Target, a Burkholderia carboxypeptidase regulator or one domain of it: MRQQAISRYLAAAALTFGIAGAAFAQSGLPDVQRQGNVSFVSGGVGQDESSAFQRNERRWPLALRFTGAGGEFLADVRVSVRDARGREVLAADARGPYMLVRLAPGRYTIRAAYNGNEQTRTVAVPAKGGAKVAFSWRMQ

Starting design, a 94-residue minibinder: SPSVRAGGYTLRSLMNFGEGQRYAPPTARRLAKILLKMALASSDPREREEIRRALRELLRDQPDSPAVEAAREFLRTGSPRDARRAIEAAEREL

The site on the target consisted mostly of loops. V45 and G46 led into a helical stretch carrying Q47, D48 and E49. A second segment ran from G71 through E72, F73, L74 and A75 to the strand residue D76, and R95, Y114, N115 and M139 completed the surface. The binder met it with a long loop and its first helix. All structures and binding changes described here were computed, not measured. Each mutant was made from the best design up to that point, called the template.

The first mutant combined G8A, Y9F and R30L, and its predicted binding trailed that of the template. In the binder's loop, the G8 backbone had hydrogen-bonded to the target's R95, while Y9 had bonded to the R95 backbone and rested on V45. On the helix, R30 had formed a salt bridge with the target's D76. The swaps removed a flexible glycine, a hydroxyl and a charge together, and no reliable pose emerged to apportion the blame.

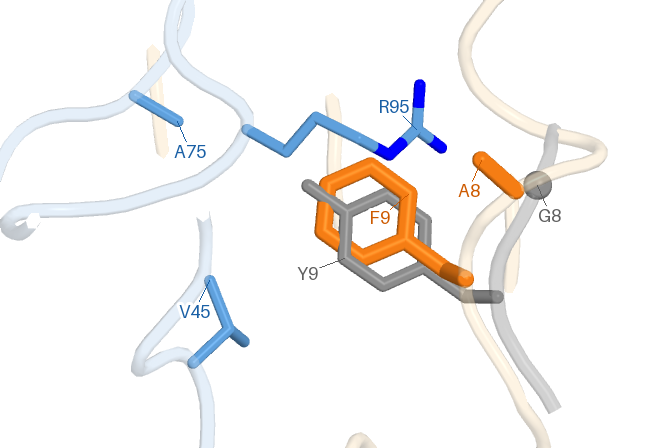
Y9F and G8A laid onto the template's pose near target V45, A75 and R95, with old side chains gray, new ones orange and target residues blue. Throughout, dashed lines are the polar contacts of just the one model drawn; only those that persist from model to model count as bonds in the text.

Adding L31I to the binder's first helix was expected to weaken binding. Both side chains lay against the target's V45, but the binder's T27 lost its hydrogen bond to Y114, and a new contact between binder F17 and target G46 did not compensate. Isoleucine branches closer to the backbone and may have disturbed the seating of the helix.

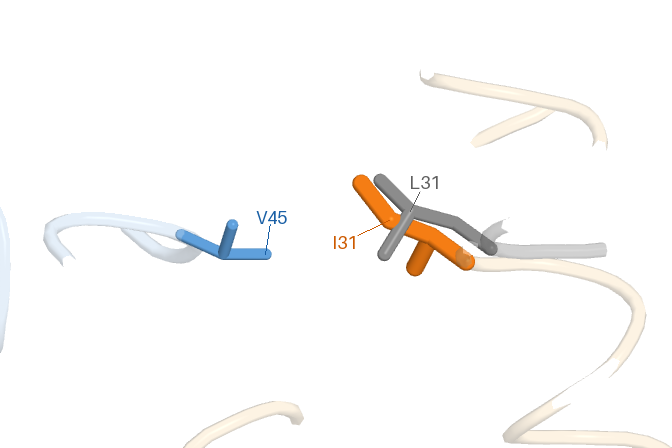
L31I beside target V45.

The predicted affinity conferred by L14I, A24Y and P26V fell below the template's. L14 had touched the target's V45, A24 had paired backbones with F73, and P26 had leaned on Y114. The mutant could not be placed with confidence. A tyrosine may have crowded the backbone pairing, although that swap was never tested alone.

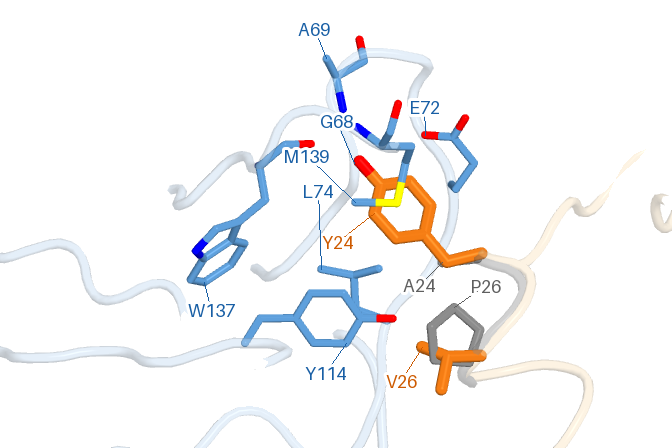
A24Y and P26V laid onto the template's pose near target E72, L74, Y114, W137 and M139.

With Y9H, Q21I and A24S, modelled binding strength seemed far lower than for the template, and the pose was again uncertain. Histidine shortened the side chain that had reached the target's R95. Isoleucine could not reproduce the hydrogen bond from Q21 to target S50, and serine put a polar group beside the pairing with F73. Their separate effects were unknown.

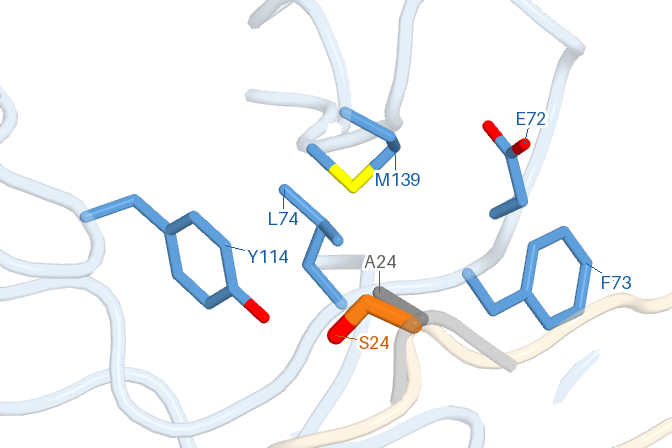
A24S laid onto the template's pose near target E72, F73, L74, Y114 and M139.

Relative to the template, Y9R was predicted to bind far worse, with no dependable pose. This single swap exchanged the ring that had rested on the target's V45 for a flexible cation beside R95. Loss of the tyrosine's fit, perhaps compounded by charge repulsion, was a plausible cause.

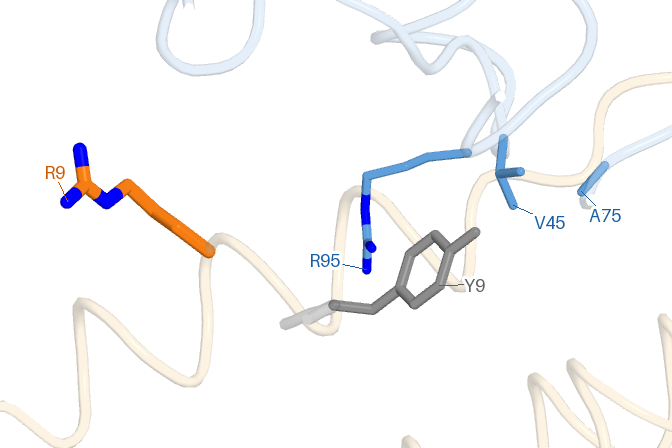
Y9R laid onto the template's pose near target V45, A75 and R95.

The sequence containing P26R bound the target more tightly in the model. Proline, near the start of the binder's helix, had lain against the target's Y114. Arginine reached N115 instead, and the binder's Y9 gained packing against R95. A long, polar side chain apparently suited this edge of the site, and the mutant became the template.

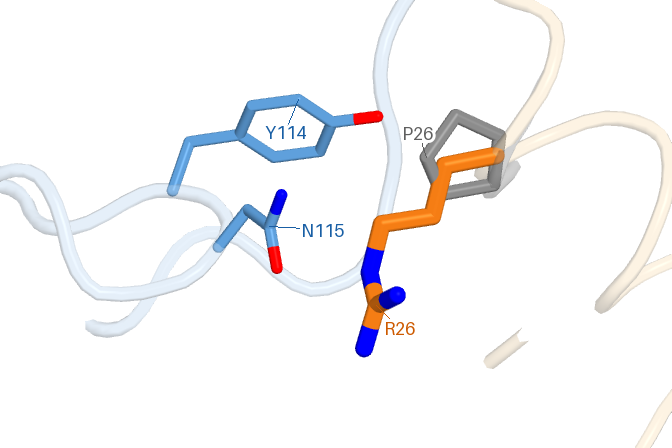
P26R with target Y114 and N115.

Predicted binding by the N16R mutant resembled that of the template. Arginine kept this loop position's backbone hydrogen bond to the target's Q47, packed against that residue and formed a salt bridge with D48. Exposed ion pairs often repay little more than the cost of shedding water and ordering a side chain, which may explain the lack of gain. The swap was not kept.

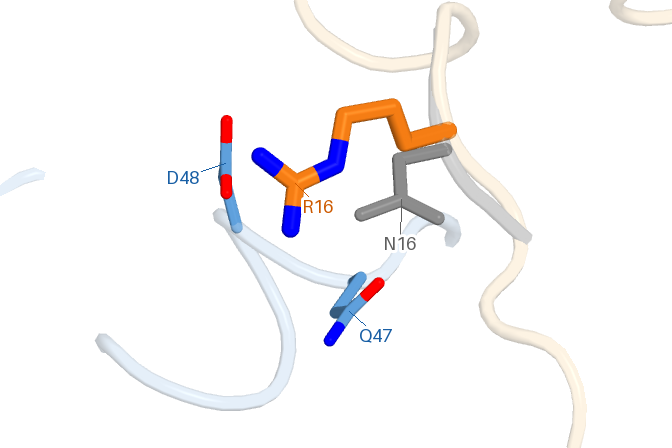
N16R near target Q47 and D48, with the old binder laid onto the new pose.

Introducing Y9D was expected to make binding far weaker. Tyrosine had both packed on the target's R95 and bonded to its backbone, whereas aspartate held no steady contact. The pose shifted, and the binder's G8, R26 and T27 lost contacts with R95, N115 and L74, respectively. Since both charges had fared badly here, the tyrosine's shape and hydroxyl probably mattered more than electrostatics.

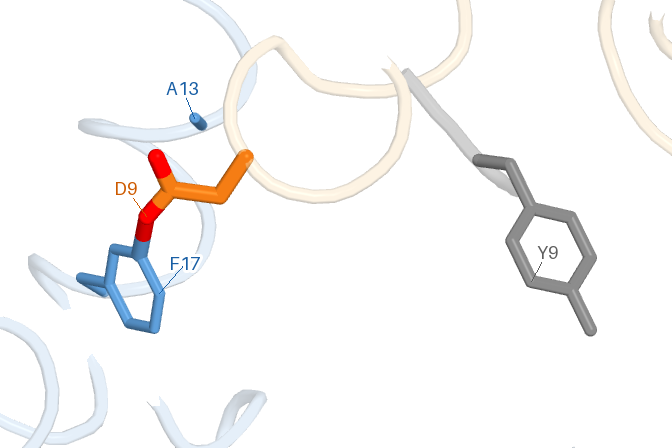
Y9D near the target's A13 and F17, with the old binder laid onto the new pose.

The computed affinity conferred by F17L exceeded the template's. Leucine, like phenylalanine, packed on the target's V45, but the surrounding binder loop adjusted. M15 gained a backbone hydrogen bond with target Q47, and Y23 moved its hydrogen bond from the backbone of G46 to that of V45. The smaller side chain may have let the loop settle more favorably. F17L joined P26R in the template.

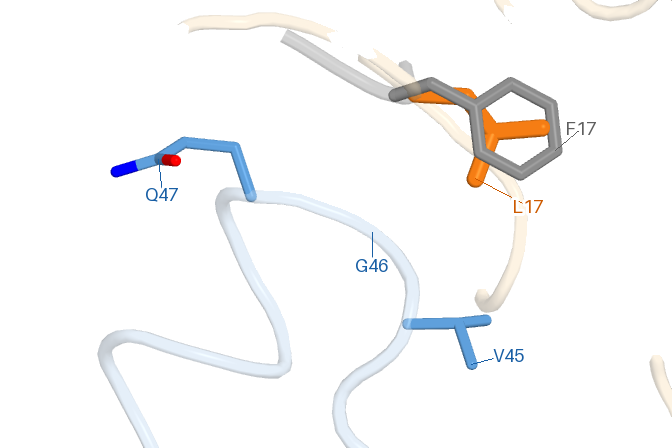
F17L with target V45, G46 and Q47.

Binding strength for the M15L mutant seemed far lower than for the template in the prediction. The backbone bond to the target's Q47 disappeared, leaving leucine without a lasting target contact, and the binder's Y23 returned to G46. Methionine had touched the target only through its backbone, so its unbranched side chain may have helped shape the loop. The contacts alone did not explain so large a loss.

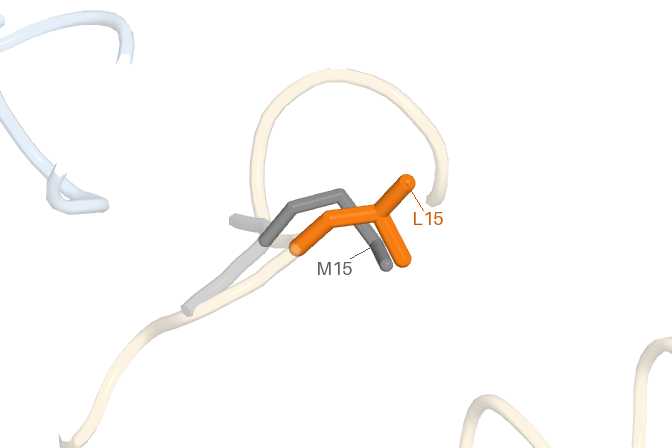
M15L, with no target residue close enough to be drawn.

N16R, tried again on a template that now carried L17, was predicted to bind worse. Asparagine had only grazed the target's G46, Q47 and D48, while arginine hydrogen-bonded to Q47 and again made the D48 salt bridge. However, the binder's M15 lost its bond to Q47, L17 left V45, and R22 stopped packing on E72. A swap that had been neutral earlier now seemed to compete with the loop arrangement favored by L17.

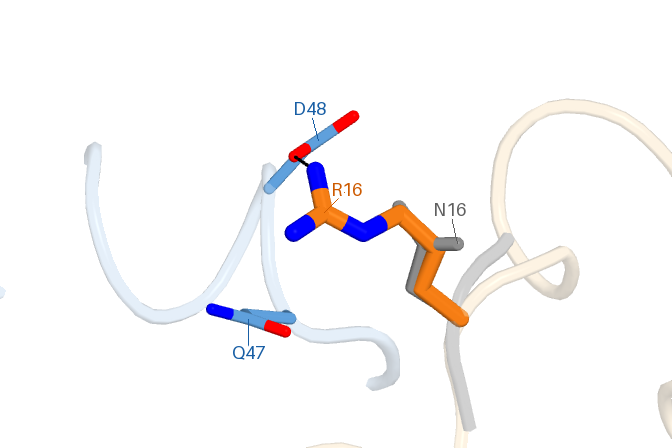
N16R with target Q47 and D48.

The sequence containing R22H bound with essentially unchanged tightness in the model. Histidine gave up the salt bridge to the target's E72 but still packed against it, and preserved the hydrogen bonds to the backbones of G70 and F73. Elsewhere, binder R26 gained a hydrogen bond to N115 and M15 lost its bond to Q47. The charge at this loop position appeared dispensable, but the template kept R22.

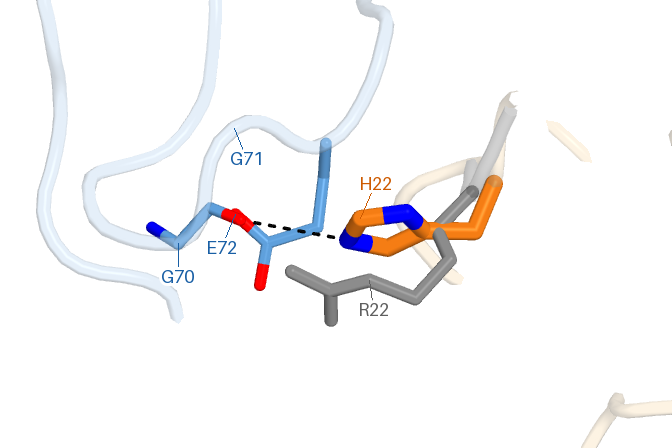
R22H with target G70, G71 and E72.

Predicted binding by the mutant combining Y9M, Y23H and T27D fell far behind the template's, and no trustworthy pose was found. Methionine lacked the hydroxyl that Y9 had offered the target's R95, and histidine reduced the ring that had covered V45 and F73. Aspartate put a charge where T27 had nestled against L74 and A75 and hydrogen-bonded to A75 and Y114. Any of these could have contributed.

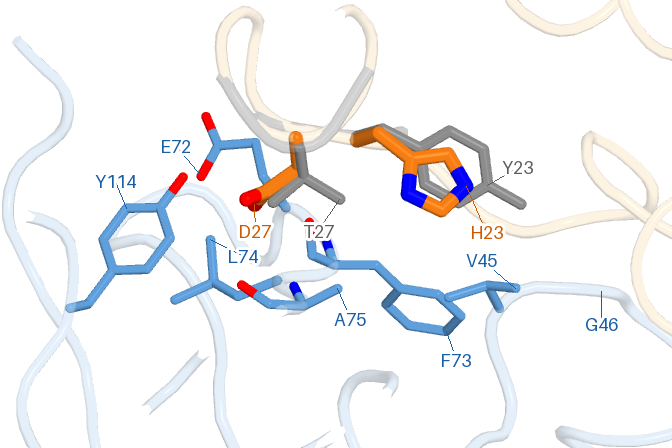
T27D and Y23H laid onto the template's pose near target V45, F73, L74, A75 and Y114.

Adding Y23R alone was expected to weaken binding greatly, and it left the pose unresolved. The tyrosine in the binder's loop had packed on both V45 and F73 of the target. Arginine probably made a poor substitute because this nonpolar patch offered little compensation for burying a charge.

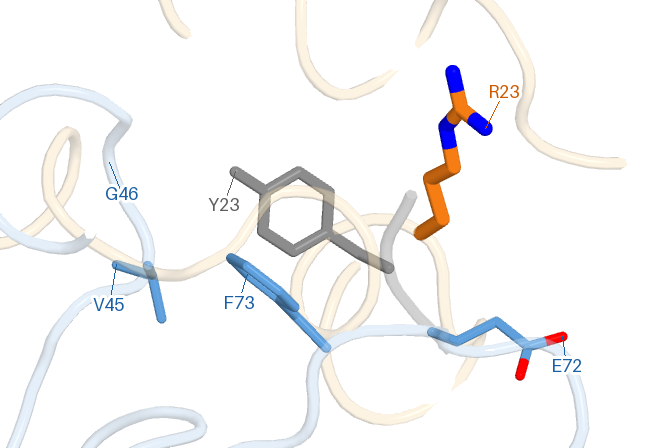
Y23R laid onto the template's pose near target V45, G46, E72 and F73.

The modelled affinity conferred by L17V trailed the template's. Valine still touched the target's V45, but binder M15 lost its bond to Q47 and Y23 reverted to G46, undoing the adjustments seen with F17L. Leucine thus seemed to fit between a bulkier ring and a shorter, beta-branched side chain.

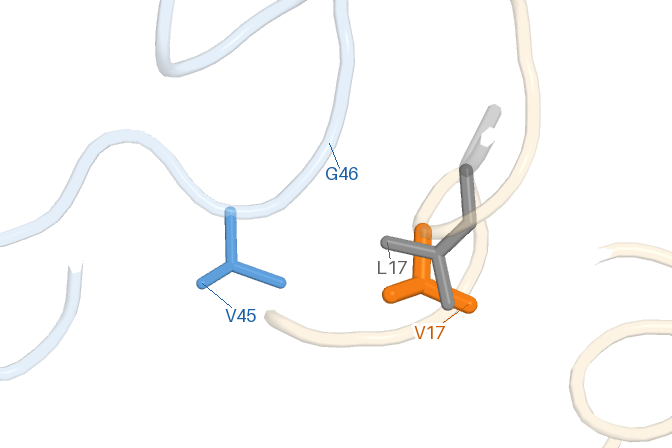
L17V with target V45 and G46.

With Q21P, Y23F and R30F, predicted binding strength was higher than for the template, and all three swaps were kept. Proline maintained the contact with the target's F73 and may have stiffened the loop. F23 gave up the hydrogen bond to V45 but still covered V45 and F73. F30 exchanged the D76 salt bridge for packing on both A75 and D76, while the binder's R26 took over the salt bridge and bonded to N115. Binder S13 gained a backbone bond with G46, and R22 let go of G70 and E72. No single swap could be credited with the gain.

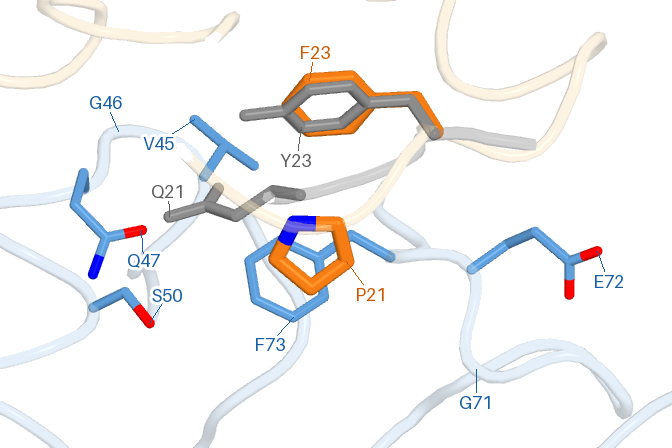
Y23F and Q21P with target V45, G46, Q47, S50, E72 and F73.

That mutant was the best design overall. It carried F17L, Q21P, Y23F, P26R and R30F, had a confidently modelled interface, and was predicted to bind far better than the starting design.

Final sequence: SPSVRAGGYTLRSLMNLGEGPRFAPRTARFLAKILLKMALASSDPREREEIRRALRELLRDQPDSPAVEAAREFLRTGSPRDARRAIEAAEREL

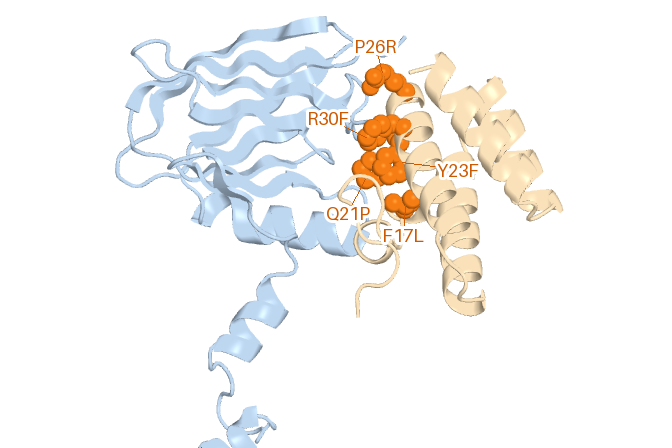
The final complex, with the target pale blue, the binder pale orange and side chains that differ from the start shown as orange spheres.

The predictions favored a binder that covered the target's V45 and F73 with well-fitted nonpolar side chains: leucine at binder positions 17 and 31, and a six-membered aromatic ring at 23, whose hydroxyl appeared optional. They favored tyrosine at 9 against R95, methionine at 15, and arginine at 26 within reach of N115 and D76. Backbone hydrogen bonds to G46, Q47, F73 and R95 accompanied this packing, as did T27 beside L74, A75 and Y114, although T27 was never varied alone. P21 and F30 were supported only in combination with F23.

The predictions disfavored charges at binder position 9, arginine at 23, leucine at 15, valine at 17 and isoleucine at 31. Salt bridges to the target's D48 and E72 brought no evident benefit, and a new contact was best avoided when it displaced those of neighboring loop residues.